# Design review: a minibinder against an actinomycete transglutaminase superfamily protein

The target is a transglutaminase superfamily protein from Actinomycetes.

Target sequence: MNLFRVAVLVLRCRTRSTEELFGQAAATPVARRTPAQPAATSVRRARAVQRLLCGFHNPLRENAVVALALRATGHPADLVVGCEPVPISGGRRLFSWLEVAGRTEGTTLPAPAFYPELWRFPAS

Starting binder: MANKKQMKELIKIYEKSYSDPKEKKKQLNIAVKKLKKQPLSVEEKMDVLADMGFFHSKKIYKKYYKKYKKEFE

Modelled complex:
């Protein structure tokens, strides 16, 4: 994974709204590259770069940027947004994660079991 | 049509809950209670809280690690 390219991408995304990032996830194809690392490693590194340069953000934003970074390095990363099935007072009903080659990445929770899919932004 | 407008509204509500200190504290307490029951390490539980967006910096993460370490053990 080219960390300089990831850093440039992360900084460009800093000024974009969550909706703009989702629009990018809907429109951005996977780069024609062979990934140098497993998807899990690429997720950890891209997230580390993002958190180093921009700090911690909500999962909708963080995982949108990580999905774009993975695609830029050749991983077919889908961005998935889920919603809790039982309404909880307050606004924490959404969560997001990545799916690469059918495997959930970017979260310790078994996110699909806790957050039924609401939106998906597939890698082309 | 309505899907894009509905998405915009849901994102707004979600992001407001991250910026309102009272709502953020309420949601953090709920998440901590749920995580105490999970068969996860202290570090994994803290990483879930970070992934949920409760911390703005490494400094704040470390502060809450000290606060929740015993509860998560």
């Amino acid at each position: 994974m080219n960390l300089f390219r990831v850093a440039v991408l992360v900084l460009r995304c800093r000024t974009r709204s969550t909706e703009e990032l989702f629009g990018q996830a809907a429109a951005t194809p996977v780069a024609r590259r062979t990934p140098a690392q497993p998807a899990a490693t690429s997720v950890r590194r891209a997230r580390a770069v993002q958190r180093l340069l921009c700090g911690f953000h909500n999962p909708l934003r963080e995982n949108a940027v990580v999905a774009l970074a993975l695609r830029a390095t050749g991983h077919p990363a889908d961005l998935v947004v889920g919603c809790e099935p039982v309404p909880i007072s307050g606004g924490r009903r959404l969560f997001s994660w990545l799916e690469v080659a059918g495997r959930t990445e970017g979260t310790t929770l078994p996110a699909p079991a806790f957050y039924p899919e609401l939106w998906r932004f597939p890698a082309s | 049509m309505a899907n894009k407008k509905q998405m915009k509204e849901l994102i707004k509500i979600y992001e407001k809950s991250y910026s309102d200190p009272k709502e953020k504290k309420k949601q953090l307490n709920i998440a901590v209670k749920k995580l105490k029951k999970q068969p996860l390490s202290v570090e994994e539980k803290m990483d879930v809280l970070a992934d949920m967006g409760f911390f703005h910096s490494k400094k704040i993460y470390k502060k809450y690690y000290k606060k929740y370490k015993k509860e998560f053990e």

All structures and binding effects described here are computed predictions, not measurements.

## Binder helix 1 and position 51 on helix 3

Round 1 combines K4A, M7E, I11R and Y18V, which on this prediction would make binding weaker. In the starting helix 1, M7 rests on target W119 and F121, I11 on target T18, F22 and W119, and Y18 on target N58, while K4 has no lasting partner. The variant cannot be placed reliably on the target. New charges against aromatic rings are a plausible cause, but no edit is isolated.

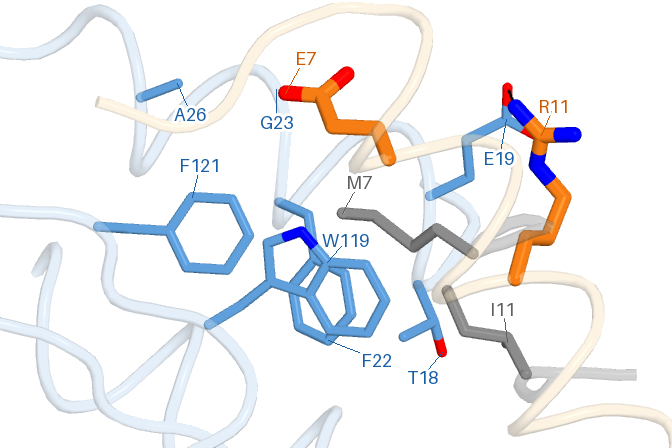
Binder edits I11R and M7E near target T18, F22, W119 and F121, with old side chains gray, new ones orange and target residues blue. Throughout, dashed lines are the polar contacts of just the one model drawn; only those that persist from model to model count as bonds in the text.

In round 2, D51L seems to diminish predicted affinity. Binder D51, on helix 3, forms salt bridges with target R47 and R51, although it also lies near the like charge of target E62. Leucine yields no dependable bound arrangement, perhaps because a hydrocarbon side chain cannot satisfy such polar neighbours.

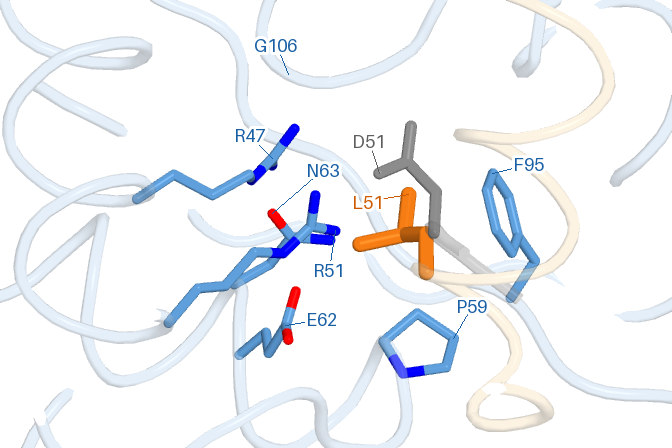
Binder edit D51L, laid onto the earlier design's pose, with target R47, R51 and E62.

Round 3 brings I11F, D51R, G53P and K58R, together expected to weaken binding. Binder G53, in a loop, and K58, on helix 4, only graze the target beforehand, and the variant's placement is uncertain. Arginine at 51 may repel target R47 and R51, and phenylalanine at 11 may crowd target F22 and W119, but these effects cannot be separated.

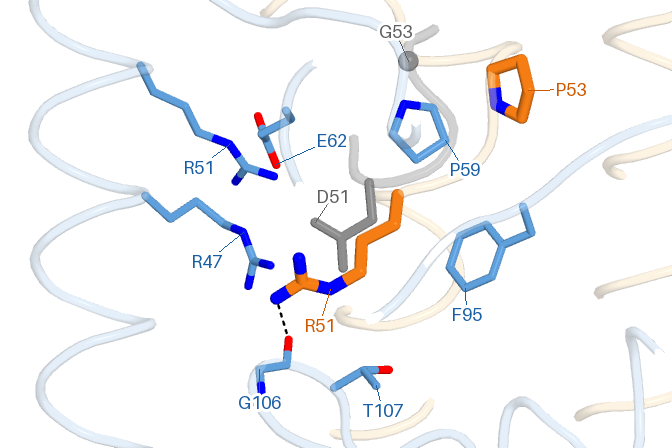
Binder edits D51R and G53P with target R47, R51, P59 and E62.

Round 4 tries I11H alone, and on this prediction binding would be weaker. Isoleucine's packing against target T18, F22 and W119 gives way to a complex too uncertain to interpret. With the arginine and phenylalanine variants, this suggests that the site prefers a compact aliphatic side chain.

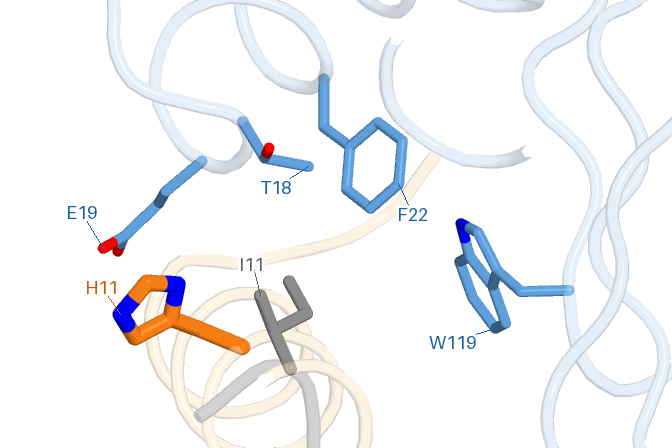
Binder edit I11H with target T18, E19, F22 and W119.

In round 5, K8R, E15Y, K26Y and F54D seem to lower modelled affinity. Beforehand, binder K8 lies against target E19 and E15 hydrogen-bonds to target T18, while binder K26 and F54 make little or no contact. No convincing complex emerges. Losing the glutamate's bond may contribute, and the starting sequence remains the working design.

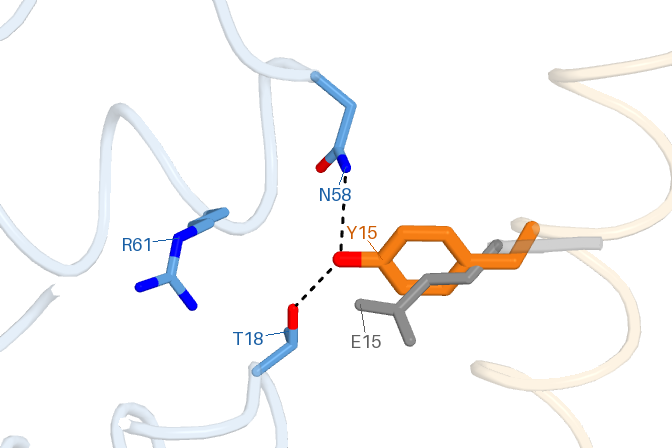
Binder edit E15Y with target T18, N58 and R61.

Round 6 makes D51E, which is expected to improve binding. The side chain trades its salt bridges with target R47 and R51 for packing and hydrogen bonds with target T107 and T108, including the T108 backbone. An extra methylene apparently lets the carboxylate reach that loop and escape target E62. Elsewhere, binder M7 gains target F22, I30 gains target I88, and Y14 exchanges packing on target P59 for a bond to the target L60 backbone. E51 enters the working design.

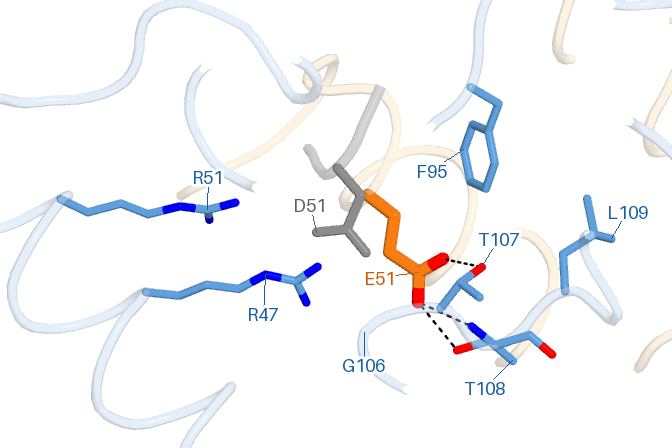
Binder edit D51E with target R47, R51, T107 and T108.

## Along binder helices 1 and 2

Round 7 tests S17I, which on this prediction would make binding weaker. Binder S17, on helix 1, has no consistent partner, and isoleucine merely brushes target R93. Binder Y14 regains target P59 and E15 adds a hydrogen bond to target N58, so the contacts do not explain the decline.

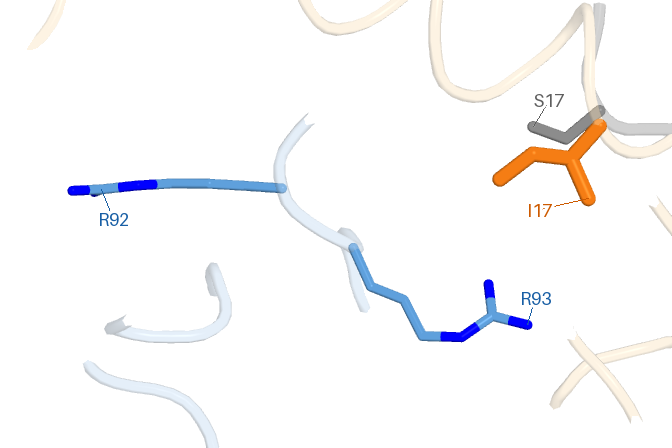
Binder edit S17I with target R92 and R93.

In round 8, E15Y alone seems to diminish predicted affinity sharply. The glutamate hydrogen-bonds to target T18, whereas the tyrosine variant has no trustworthy docking position. A bulky ring probably cannot put its hydroxyl where the carboxylate sits, which also fits round 5.

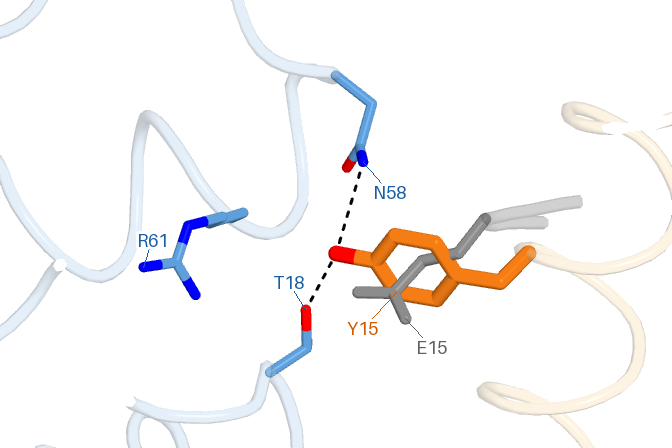
Binder edit E15Y beside target T18, N58 and R61.

Round 9 makes K26R on helix 2, and it is expected to weaken binding. Lysine skims target S89, while arginine holds no stable contact. Binder I11 also loses target W119, I30 loses target I88, and Y14 loses its bond to target L60. Even a swap that preserves charge at the rim may disturb packing farther in.

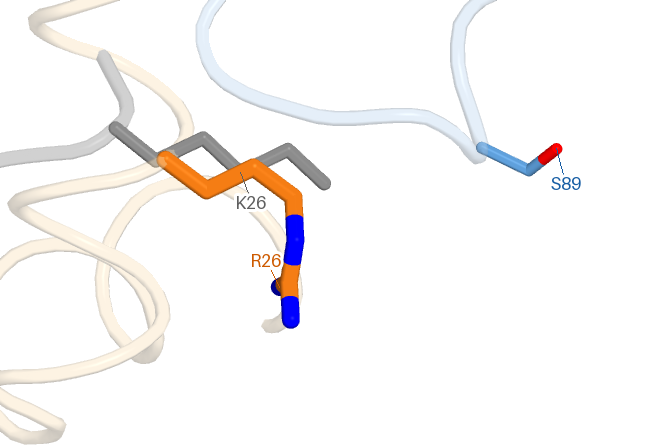
Binder edit K26R with target S89.

Round 10 introduces M7P, and on this prediction binding would be weaker. Methionine spans target F22 and W119, but proline reaches only W119, and contacts elsewhere show both gains and losses. Proline is short and lacks the backbone NH used in helical hydrogen bonding, so it may also unsettle helix 1. The working design still carries only D51E.

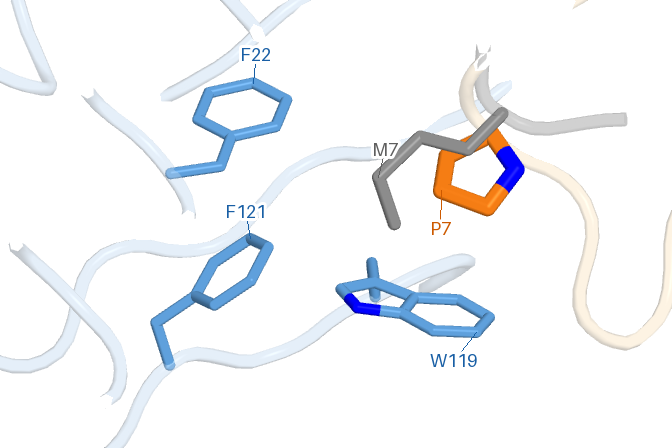
Binder edit M7P with target F22, W119 and F121.

## Binder helix 3 and the adjoining loop

In round 11, M52H seems to enhance predicted affinity greatly. Histidine keeps methionine's packing against target F95 and adds a hydrogen bond to target Y115. A ring with polar nitrogens plausibly suits a site offering both an aromatic surface and a hydroxyl. Binder V48 and A50 pick up target T108 and F56 respectively, and Y18 bonds to the target N58 backbone, though helix 1 sheds some other contacts. H52 joins the working design.

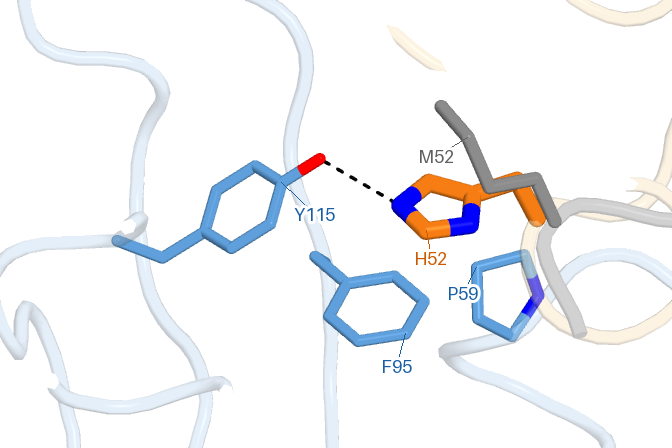
Binder edit M52H with target P59, F95 and Y115.

Round 12 combines E15F, A50Q, F55Y and H56D, which are expected to weaken binding severely. In the working design, E15 bonds to target T18. Binder A50 sits against target F56, which loop residue F55 touches lightly and binder H56 holds backbone to backbone. The variant has no reliable binding mode. A ring at 15 echoes round 8, but the other edits may share the blame.

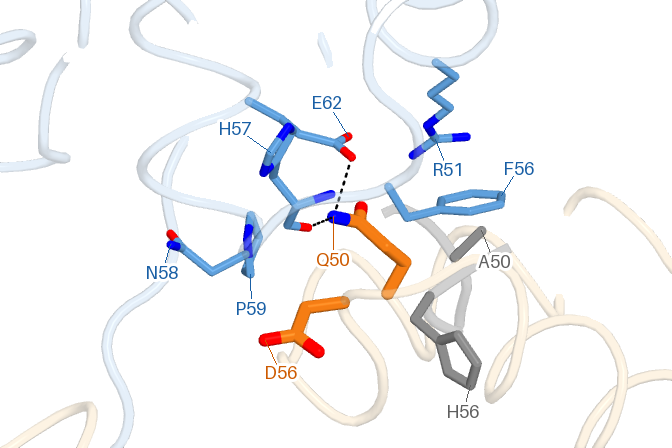
Binder edits A50Q and H56D with target R51, F56, H57 and N58.

Round 13 tries A50S, which on this prediction would make binding much weaker. Alanine's packing against target F56 is replaced by side-chain and backbone hydrogen bonds to target R51. Despite some new helix 1 contacts, binder H52 loses its bond to target Y115, E51 leaves target F95, and Y18 loses its bond to target N58. The serine's bonds may pull helix 3 away from a better fit.

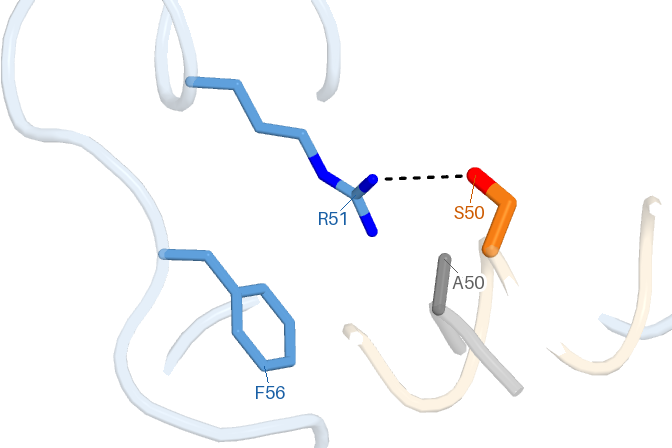
Binder edit A50S with target R51 and F56.

## Binder helix 2 and its neighbours

In round 14, M7F, Y14L, K34M and S57Y seem to reduce modelled affinity steeply. Beforehand, binder Y14 nestles among target N58, L60 and L94, M7 meets target W119, and binder K34 and S57 are marginal. The variant cannot be positioned with confidence. Removing the ring at 14 is one possible cause, untested on its own.

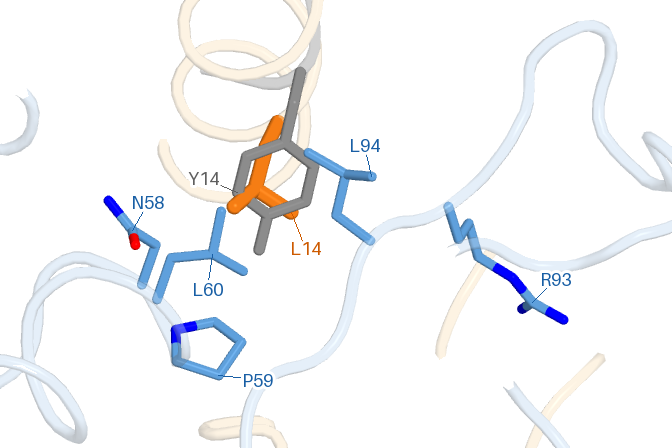
Binder edit Y14L with target N58, P59, L60 and L94.

Round 15 brings M7K, K34R, A50P and S57V, together expected to weaken binding greatly. Binder K7 adds target F22 to the W119 contact, and R34 gains a salt bridge with target E84, while V57 loses serine's faint touch on target F56. Binder P50 gives up target F56 for a backbone hydrogen bond to target R51, and the whole binder shifts. As in round 13, binder H52, E51 and Y18 lose their links to target Y115, F95 and the N58 backbone. That parallel points to position 50 without proving it responsible.

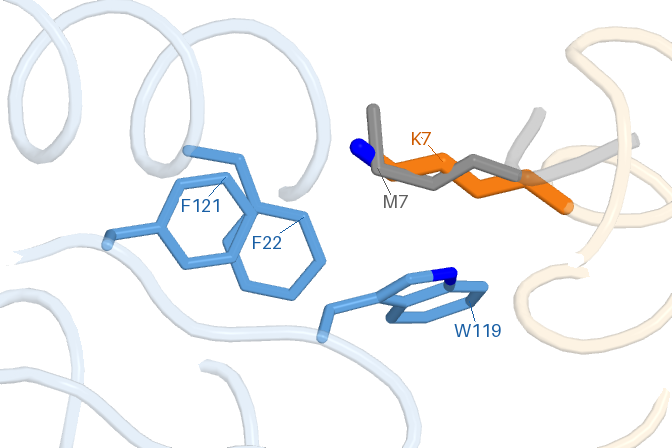
Binder edit M7K with target F22, W119 and F121.

Round 16 combines Y14F, A31H, K34F and K58A, and on this prediction binding would be stronger. Binder F14 keeps target N58, L60 and L94 and adds P59. Where K34 only grazes target I88, F34 lies against target F114. Binder H31 newly skims target Y115, position 58 remains marginal at target F56, and E51 gains packing against target T108. Better nonpolar packing at 14 and 34 is a reasonable explanation, though no single edit can be credited. All four enter the working design.

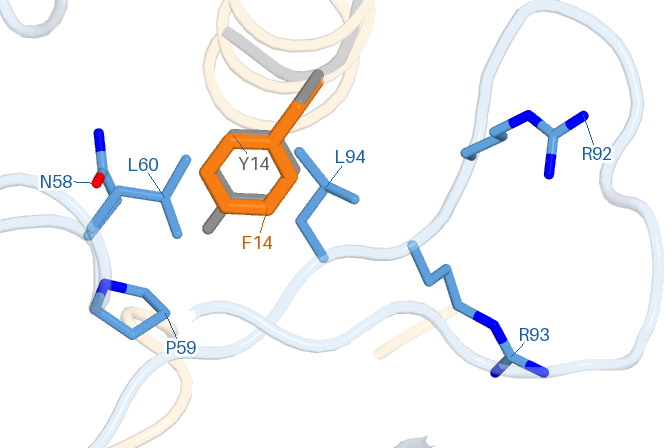
Binder edit Y14F with target N58, P59, L60 and L94.

In round 17, Q27N seems to diminish predicted affinity markedly. Glutamine, on helix 2, lies against target R93, which the shorter asparagine scarcely reaches. Binder Y18 and I30 gain packing, but binder A50 and H56 both let go of target F56, and E51 loses target F95. Glutamine's length may help seat the whole binder, and Q27 stays.

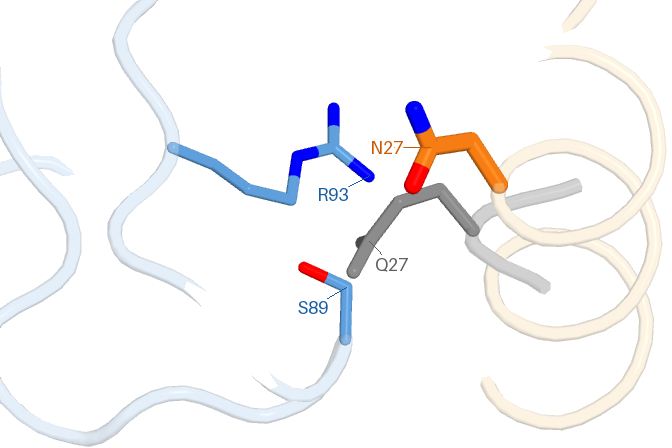
Binder edit Q27N with target S89 and R93.

## The whole interface

The best design overall comes from round 16 and carries Y14F, A31H, K34F, D51E, M52H and K58A. Its interface is modelled with confidence, and it is predicted to bind far better than the start.

Final binder: MANKKQMKELIKIFEKSYSDPKEKKKQLNIHVKFLKKQPLSVEEKMDVLAEHGFFHSAKIYKKYYKKYKKEFE

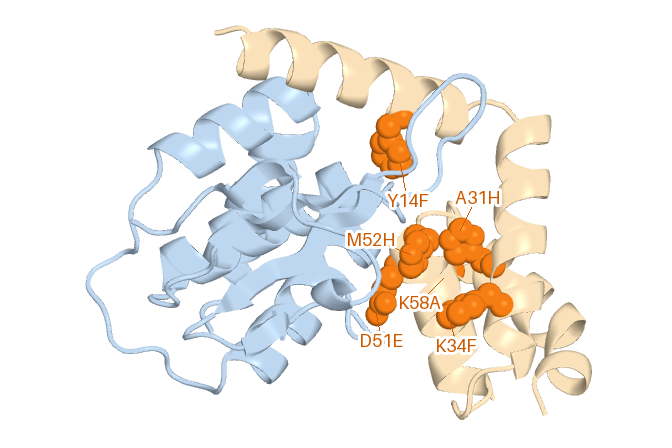
The final complex, with the target pale blue, the binder pale orange and side chains that differ from the start as orange spheres.

On binder helix 3, the predictions favor glutamate at 51 to reach target T107 and T108, histidine at 52 to meet target F95 and Y115, and alanine at 50 against target F56. Single edits support each choice. The adjoining loop adds a backbone bond from binder H56 to target F56.

On helix 1, they favor methionine at 7 and isoleucine at 11 over the target's aromatic patch around W119, and glutamate at 15 for target T18. On helix 2, they favor glutamine at 27 against target R93. Phenylalanines at 14, among target P59, L60 and L94, and at 34, against target F114, are supported only as part of a group.

The predictions disfavor leucine at binder position 51, histidine at 11, aromatic rings at 15, proline at 7 and a shorter amide at 27. They also argue against trading position 50's packing for hydrogen bonds to target R51. Against this target, a new contact is expected to help most when helix 3 keeps its hold on target F56, F95 and Y115.